The target is 2-oxoglutarate ferredoxin oxidoreductase subunit delta, from bacteria.

Target sequence: MAKVSILEKYCKSCGLCIDVCPKKLLEIGDKSNQKGYFTVICKDQDKCTGCALCGMVCPDVAIEVYK

Starting antibody Fv, numbered sequentially along its heavy (H:) and light (L:) chains: VH: QVQLVQSGAEVKKPGSSVKVSCKASGGSFRNRAFSWVRQAPGQGLEWMGRILPSFGIANYAQKFQGRVTITADESTSTAYMELSSLRSEDTAVYYCASDDERQHPKFRWLAIWGQGTMVTVSS VL: DIQMTQSPSSLSASVGDRVTITCRASQGIKNFLAWYQQKPGKAPKLLIYDASKLLTGVPSRFSGSGSGTDFTFTISSLQPEDIATYYCQQSYKRPLTFGGGTKVEIK

Structure prediction before any mutation:
Amino acid sequence: MAKVSILEKYCKSCGLCIDVCPKKLLEIGDKSNQKGYFTVICKDQDKCTGCALCGMVCPDVAIEVYK
Amino acid sequence: QVQLVQSGAEVKKPGSSVKVSCKASGGSFRNRAFSWVRQAPGQGLEWMGRILPSFGIANYAQKFQGRVTITADESTSTAYMELSSLRSEDTAVYYCASDDERQHPKFRWLAIWGQGTMVTVSS
Amino acid sequence: DIQMTQSPSSLSASVGDRVTITCRASQGIKNFLAWYQQKPGKAPKLLIYDASKLLTGVPSRFSGSGSGTDFTFTISSLQPEDIATYYCQQSYKRPLTFGGGTKVEIK
Repeated sequence: MAKVSILEKYCKSCGLCIDVCPKKLLEIGDKSNQKGYFTVICKDQDKCTGCALCGMVCPDVAIEVYK
Repeated sequence: QVQLVQSGAEVKKPGSSVKVSCKASGGSFRNRAFSWVRQAPGQGLEWMGRILPSFGIANYAQKFQGRVTITADESTSTAYMELSSLRSEDTAVYYCASDDERQHPKFRWLAIWGQGTMVTVSS
Repeated sequence: DIQMTQSPSSLSASVGDRVTITCRASQGIKNFLAWYQQKPGKAPKLLIYDASKLLTGVPSRFSGSGSGTDFTFTISSLQPEDIATYYCQQSYKRPLTFGGGTKVEIK
């Protein structure tokens, strides 16, 4: 079962992961981290295919994908 | 520190295509997004799309989907925008724009702009 | 698409006046708003990002505030070199969209 995990401490709200998700599962969430960035959330983990595109494009290495 | 220099003005007939270039110099080409924004005479700004050269990923505004192609050539540090099936309402100044490398969040703000390329579509 | 409604479309003010421009988003965009200045014949210039943060080198008379749907751009004391058209722009969702612009002139 695939799972995407956002490491909130490292997220800087760039939005690349949102752009590349083929299932459109990622969005900017309502909470910000200690550095003041709104962090990304996954709105439906059940639909994640584990393609890892979001993790590959993240410039801040804030995303882990498990299969 | 990066500068964006665009190709020269063009006059085109309806139904033809135009390809505008945007050369980046004085900074890194990778780790950037290059957006294309147009402005018809006396009008506001309209975002057309962008490319992330390092990943080969281009995104387009729905209005231009099917008519616009945005590409990048890393070997020459140049981004391109091609608009096909030109109509008179495509007459505009076309800008390329990019983020600043040190900016956070990256890939959201148009900090660096080319000088613009006037494209005139007339019979 | 997220529509950005900017007002007023134009204004005239005297040197030294406080100038206020507003921008309203058709849906919540958090703080993902920028302000640009464009002088005739020139490319736009980024002034403010994340609704309120000034880009390095931008004079402190420029400020921005707001979040959600309602945003304000302020020039605390208008200068002759501030004659331009000002645009807001959201980057919360694609496509990136701009307000219609506000032309600022000196009386």

All structures and effects on binding described here are computed predictions, not laboratory measurements.

H:Ile57 rests on target Val20, H:Lys106 grazes Cys14, L:Phe32 lies against Ser13 and Ile28, and L:Arg94 forms a salt bridge with Asp19. What happens to the interaction with phenylalanine in place of H:Ile57, tyrosine in place of H:Lys106, proline in place of L:Phe32 and leucine in place of L:Arg94?

Prediction: It loosens, so the starting design remains the baseline. H:Phe57 adds contact with target Asp19 and H:Tyr106 reaches Pro59, but L:Pro32 only skims Ile28 and L:Leu94 cannot form the salt bridge. The light-chain losses probably outweigh the gains.

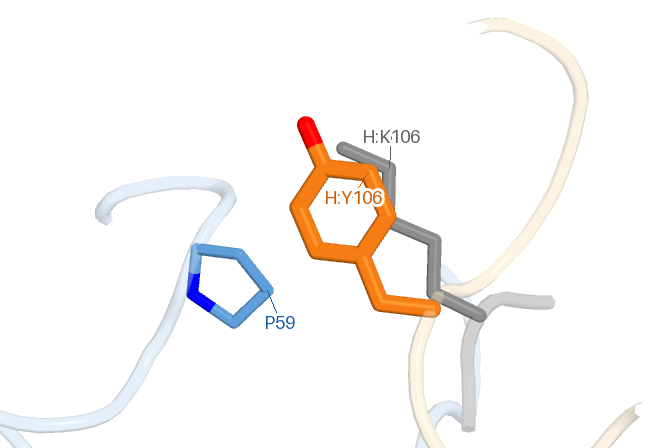
Tyrosine in place of H:Lys106 beside target Pro59, with the old side chain gray, the new one orange and the target blue. Throughout, dashed lines are the polar contacts of just the one model drawn; some don't hold up in repeat predictions, and the text doesn't count them.

H:Ser28, H:Arg32, H:Asp99 and L:Leu55 have no lasting contact with the target. Is a mutant with threonine, leucine, phenylalanine and tyrosine in their respective places worth synthesizing for tighter binding?

Prediction: Probably not; binding looks about the same, and the baseline stays. The new side chains also miss the target, which likely explains the indifference.

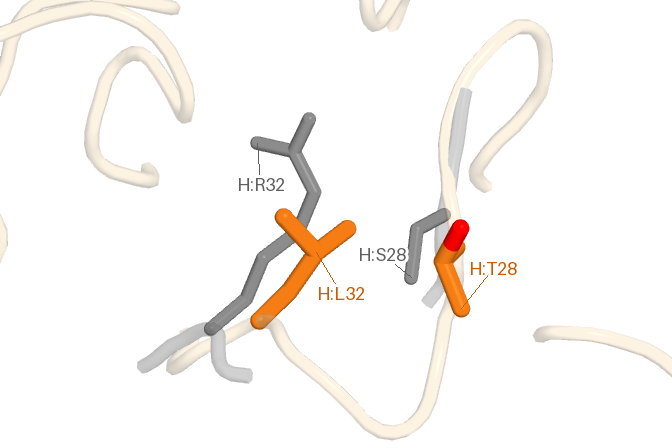
Threonine in place of H:Ser28 and leucine in place of H:Arg32, with the old binder overlaid on the new pose and no target residue close enough to draw.

In CDR-H2, H:Ser54 makes no stable contact, while H:Phe55 rests on target Val57. Weaker or stronger: the binder with leucine in place of H:Ser54 and valine in place of H:Phe55?

Prediction: Stronger, and this mutant becomes the baseline. H:Leu54 meets target Val57, and H:Val55 touches both Leu53 and Val57. Together, the branched nonpolar side chains seem to cover this hydrophobic helix better.

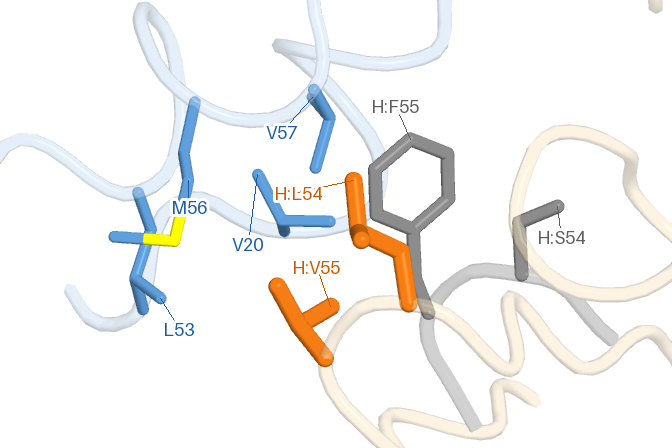
Leucine in place of H:Ser54 and valine in place of H:Phe55, with target Val20, Leu53, Met56 and Val57.

H:Arg50 and L:Arg94 form salt bridges with target Asp19, H:Lys106 brushes Cys14 and Pro59, and L:Asn31 brushes Phe38. How would tyrosine in place of H:Arg50, leucine in place of H:Lys106, isoleucine in place of L:Asn31 and lysine in place of L:Arg94 change engagement?

Prediction: They weaken it and are dropped. L:Lys94 keeps its salt bridge and L:Ile31 settles on target Phe38, but H:Tyr50 gives Asp19 a neutral hydrogen bond instead of a charge partner, a plausible cost. H:Leu106 loses touch with the target, and L:Tyr92 slips off Ile28.

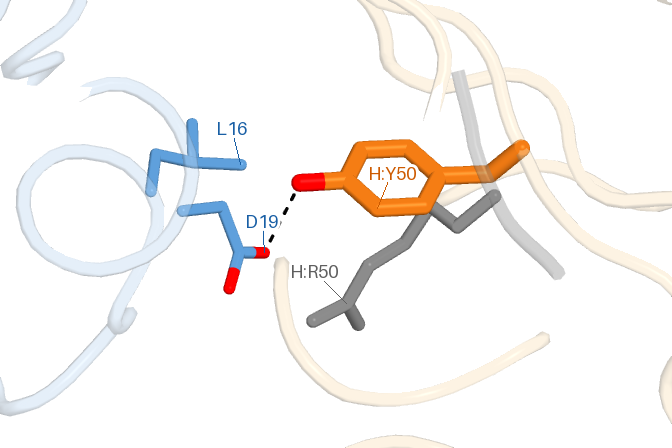
Tyrosine in place of H:Arg50, with target Leu16 and Asp19.

H:Leu52 sits against target Leu16 and Val57, H:Lys106 grazes Cys14 and Pro59, and H:Asn31 and H:Glu101 have no regular partner. What do arginine in place of H:Asn31, threonine in place of H:Leu52, and serine in place of both H:Glu101 and H:Lys106 do to the interaction?

Prediction: They tighten it, and all join the baseline. H:Arg31 is long enough to hydrogen-bond to the backbone of target Met56. H:Thr52 keeps Val57, H:Ser106 skims Cys14, and H:Ser101 stays clear. The new bond may help, though its effect is not isolated.

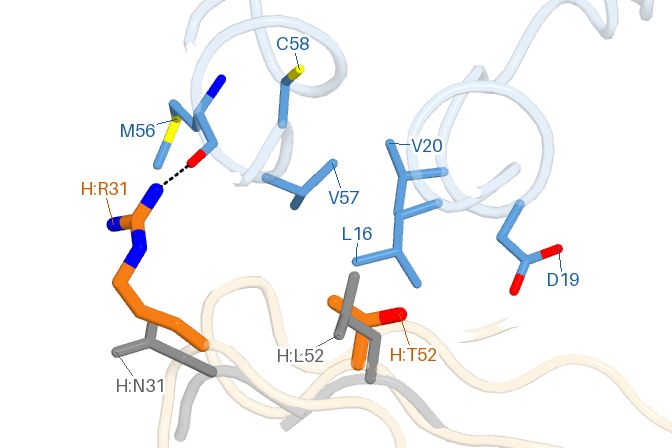
Threonine in place of H:Leu52 and arginine in place of H:Asn31, with target residues including Leu16, Val20, Met56 and Val57.

L:Lys30 pairs with target Asp30 and leans on Phe38, which L:Asn31 grazes. L:Phe32 covers Ser13, Ile28 and Phe38, and H:Ser106 skims Cys14. For tighter binding, is it worth making histidine in place of L:Lys30, glutamine in place of L:Phe32, and arginine in place of both L:Asn31 and H:Ser106?

Prediction: No, this probably binds worse than the baseline, which stands. L:His30 keeps target Phe38 but loses the salt bridge, L:Gln32 only brushes Ser13 and Ile28, and neither arginine finds a partner. Losing both charge pairing and aromatic packing is the likely cause.

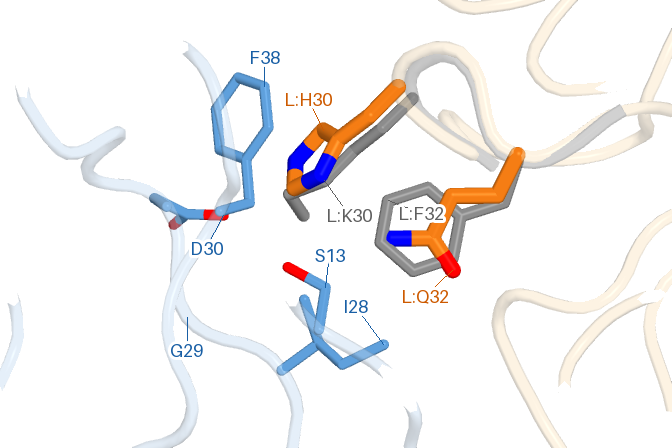
Histidine in place of L:Lys30 and glutamine in place of L:Phe32, with target Ser13, Ile28, Gly29, Asp30 and Phe38.

H:Arg108 hydrogen-bonds to the backbone of target Ser13 and lies along Ser13 and Cys14, while H:Asn59 just reaches Asp19. Is the binder weaker or stronger with glutamate in place of H:Asn59 and isoleucine in place of H:Arg108?

Prediction: Much weaker, so neither is kept. H:Ile108, whose side chain cannot hydrogen-bond, loses hold of the target, and H:Glu59 puts negative charge beside target Asp19. Both could contribute.

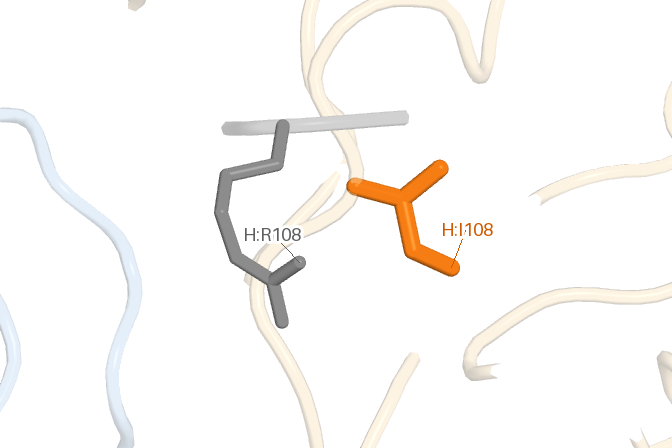
Isoleucine in place of H:Arg108, with the old binder overlaid on the new pose and no target residue near enough to show.

H:Arg31 bonds to the backbone of target Met56, H:Ile57 touches Val20, H:Phe107 spans Cys14, Leu16 and Pro59, and L:Asn31 grazes Phe38. How does engagement change with leucine in place of H:Arg31, phenylalanine in place of H:Ile57, tryptophan in place of H:Phe107 and glutamate in place of L:Asn31?

Prediction: It weakens greatly, and the baseline holds. H:Trp107 trades target Pro59 for backbone hydrogen bonds to Cys14 and Gly15, while H:Phe57 and L:Glu31 keep the earlier contacts. H:Leu31 loses the bond to Met56, which may matter, but the contacts do not fully explain so large a drop.

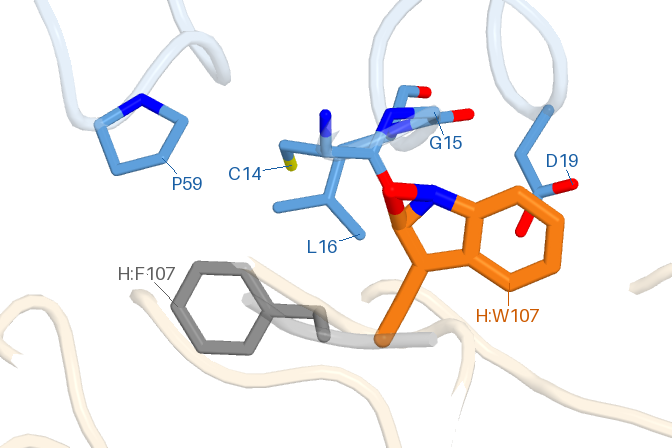
Tryptophan in place of H:Phe107, with target Cys14, Gly15, Leu16, Asp19 and Pro59.

H:Asn59 lightly touches target Asp19, and L:Phe32 covers Ser13, Ile28 and Phe38. What do lysine in place of H:Asn59 and glutamine in place of L:Phe32 do to the interaction?

Prediction: They loosen it sharply and are discarded. H:Lys59 meets target Asp19 without forming a salt bridge, while L:Arg94 loses its packing there. L:Gln32 merely skims Ser13 and Phe38. Crowding around Asp19 may compound the loss of the ring.

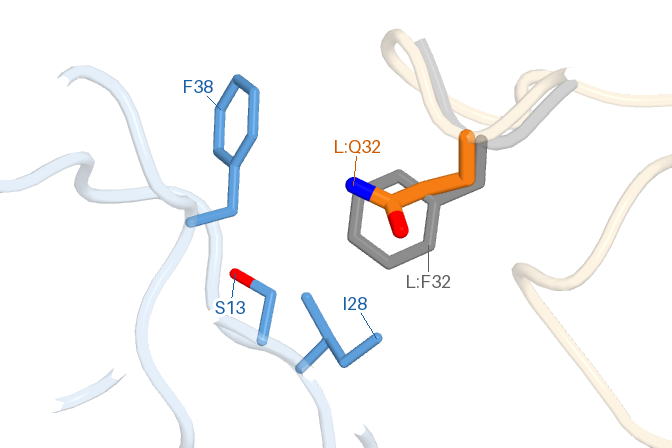
Glutamine in place of L:Phe32, with target Ser13, Ile28 and Phe38.

H:Val55 nestles among target Val20, Leu53, Met56 and Val57, and H:Arg108 holds Ser13 and Cys14. Is a mutant with tryptophan in place of H:Val55 and phenylalanine in place of H:Arg108 worth synthesizing for affinity?

Prediction: No, it probably binds far worse, and the baseline is retained. H:Trp55 bonds to the backbone of target Leu53, but both it and H:Thr52 lose Val57, and L:Arg94 stops packing against Asp19. H:Phe108 touches Cys14 and Gly15 but lacks the bond to Ser13. That missing bond and the added bulk are both suspects.

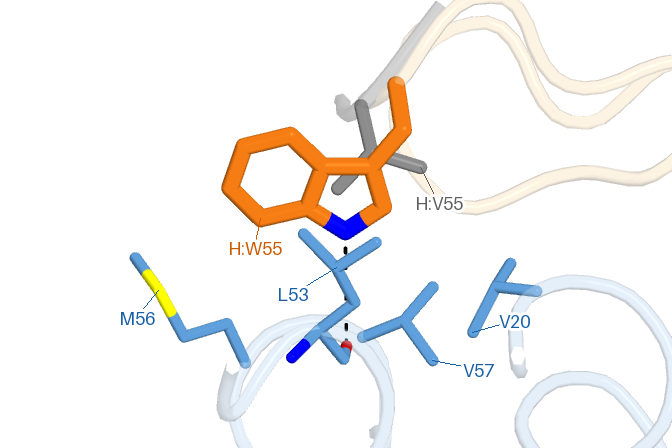
Tryptophan in place of H:Val55, with target Val20, Leu53, Met56 and Val57.

H:Pro53 makes no sustained contact, while H:Phe107 spans target Cys14, Leu16 and Pro59. Weaker or stronger: the binder with alanine in place of H:Pro53 and histidine in place of H:Phe107?

Prediction: Stronger, giving a new baseline. H:His107 keeps only target Leu16, H:Ala53 stays off the target, and neighboring H:Leu54 gains Met56. Removing the proline may let CDR-H2 settle, but the contacts offer no clear explanation.

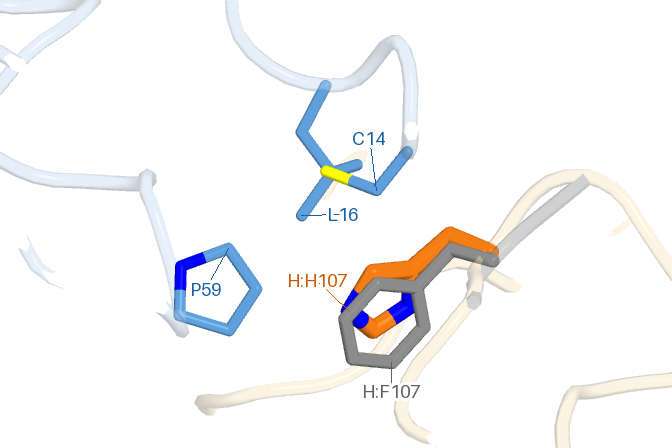
Histidine in place of H:Phe107, with target Cys14, Leu16 and Pro59.

H:Ser106 grazes target Cys14, and L:Phe32 lies on Ser13, Ile28 and Phe38. How would asparagine in place of H:Ser106 and glutamine in place of L:Phe32 alter engagement?

Prediction: They weaken it, leaving the baseline as it is. H:Asn106 gives up a marginal contact, and L:Gln32 only brushes target Ile28 and Phe38. Glutamine is the likelier cause, since a flexible amide poorly replaces a ring on nonpolar side chains.

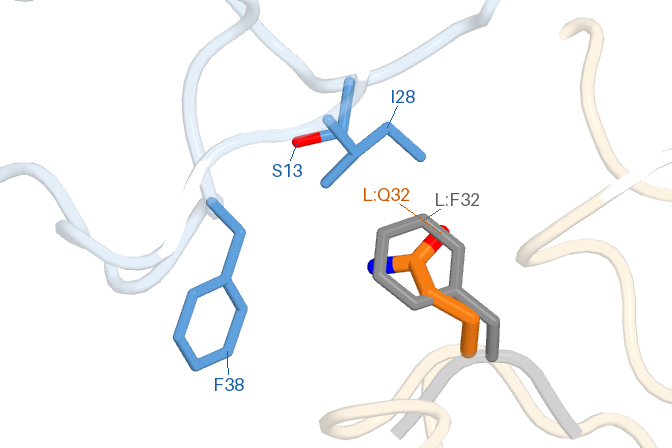
Glutamine in place of L:Phe32, shown with target Ser13, Ile28 and Phe38.

Neither H:Trp109 nor L:Leu96 touches the target consistently. What do glycine in place of H:Trp109 and phenylalanine in place of L:Leu96 do to the interaction?

Prediction: Nothing notable; it holds, and the baseline is unchanged. L:Lys30 picks up target Ile28, but both substituted positions remain out of contact, probably why such changes in size are tolerated.

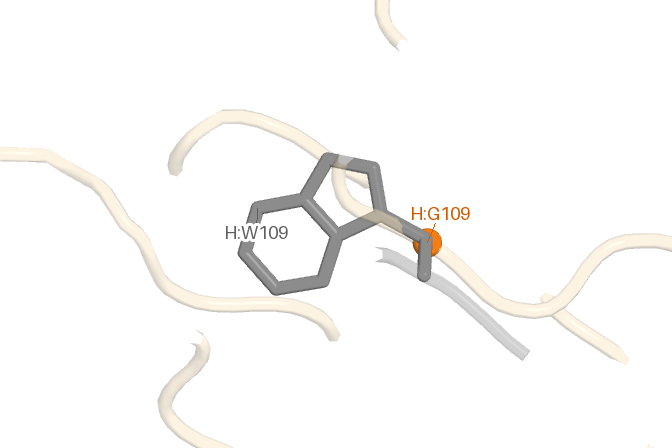
Glycine in place of H:Trp109, with no target residue close enough to draw.

H:Asn59 now hydrogen-bonds to the backbone of target Asp19, and L:Asp50 grazes Tyr37. Are glycine in place of H:Asn59 and serine in place of L:Asp50 worth making for tighter binding?

Prediction: Probably not; binding looks similar, so the baseline stays. Both contacts vanish, while L:Lys30 gains target Ile28. Neither lost contact appears essential.

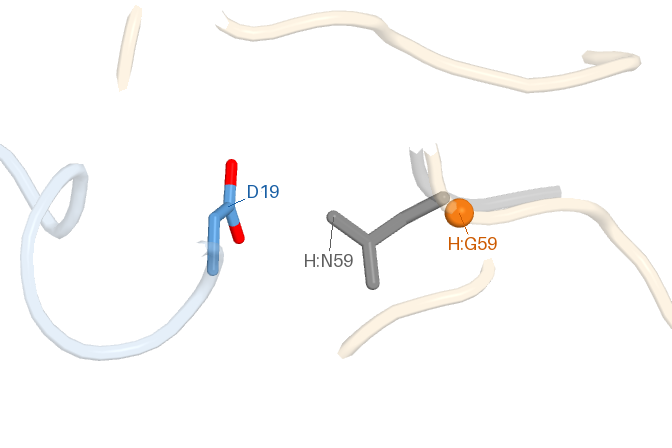
Glycine in place of H:Asn59, with target Asp19.

L:Lys30 forms a salt bridge with target Asp30 and leans on Phe38, while L:Tyr92 rests on Ile28. Is the binder weaker or stronger with glycine in place of L:Lys30 and leucine in place of L:Tyr92?

Prediction: Weaker, and the mutant is set aside. L:Leu92 still reaches target Ile28, but L:Gly30 has no side chain to offer Asp30 or Phe38, the likeliest cost. H:Arg31 also loses its bond to Met56.

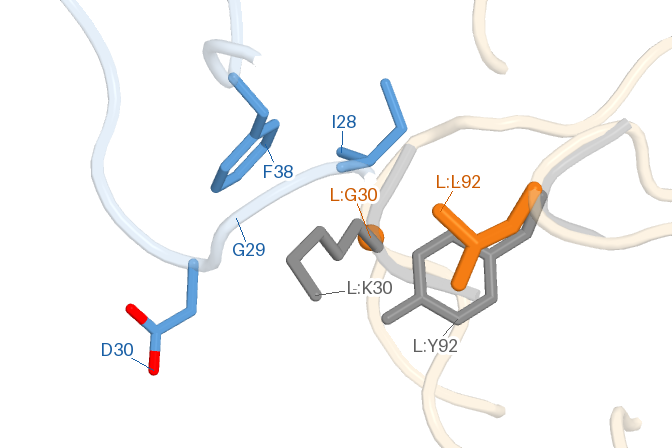
Glycine in place of L:Lys30 and leucine in place of L:Tyr92, with target Ile28, Gly29, Asp30 and Phe38.

H:Asn59 bonds to the backbone of target Asp19, and H:His107 sits on Leu16. How would aspartate in place of H:Asn59 and tyrosine in place of H:His107 change engagement?

Prediction: They weaken it and are not adopted. H:Tyr107 spreads over target Cys14, Leu16 and Pro59, and H:Ile57 gains Leu53, but H:Asp59 brings like charge near Asp19 and H:Arg31 loses Met56. Because glycine is tolerated at H:59, repulsion is a likelier explanation than the lost asparagine bond.

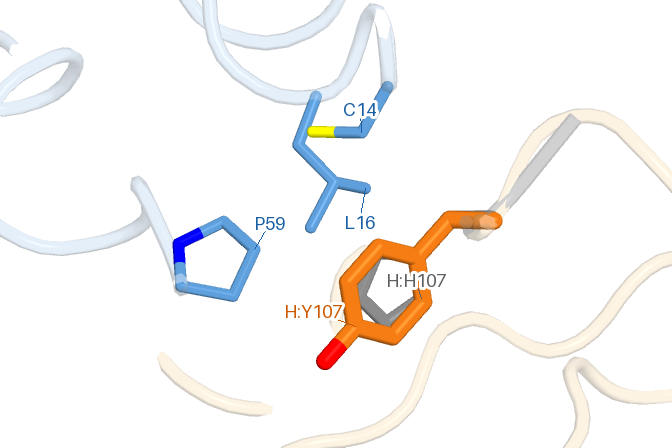
Tyrosine in place of H:His107, with target Cys14, Leu16 and Pro59.

The best design keeps the starting light chain and carries H:Arg31, H:Thr52, H:Ala53, H:Leu54, H:Val55, H:Ser101, H:Ser106 and H:His107. It is predicted to bind far better than the start, with a confidently modelled interface.

Final sequence: VH: QVQLVQSGAEVKKPGSSVKVSCKASGGSFRRRAFSWVRQAPGQGLEWMGRITALVGIANYAQKFQGRVTITADESTSTAYMELSSLRSEDTAVYYCASDDSRQHPSHRWLAIWGQGTMVTVSS VL: DIQMTQSPSSLSASVGDRVTITCRASQGIKNFLAWYQQKPGKAPKLLIYDASKLLTGVPSRFSGSGSGTDFTFTISSLQPEDIATYYCQQSYKRPLTFGGGTKVEIK

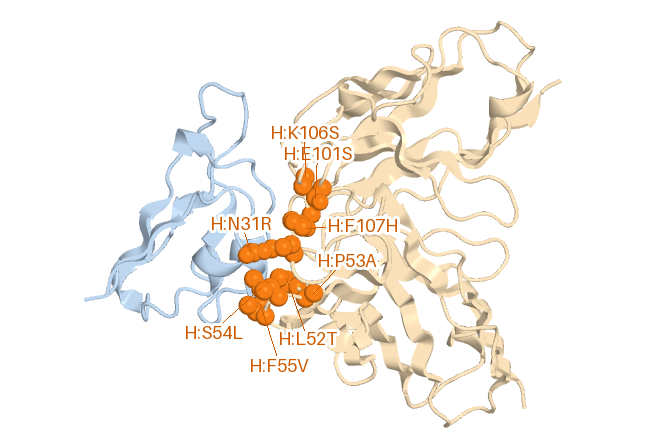
The final complex, with the target pale blue, the binder pale orange and side chains that differ from the start as orange spheres.

The predictions favor modestly sized, mostly nonpolar side chains against target Val20, Leu53, Met56 and Val57, supplied by H:Thr52, H:Leu54, H:Val55 and H:Ile57. They favor positive partners for the target's aspartates: H:Arg50 and L:Arg94 for Asp19, and L:Lys30 for Asp30. H:Arg108 and H:Arg31 provide long hydrogen-bond donors for the backbone of Ser13 and Met56. L:Phe32 covers Ser13, Ile28 and Phe38 with an aromatic ring, joined on Ile28 by L:Tyr92, and the small ring of H:His107 suffices on Leu16.

Since substitutions always come in groups, individual roles remain inferences. Still, the predictions argue against charge of either sign at H:59, tryptophan at H:55 or H:107, nonpolar replacements for H:Arg108, and giving up the salt bridges or the ring of L:Phe32.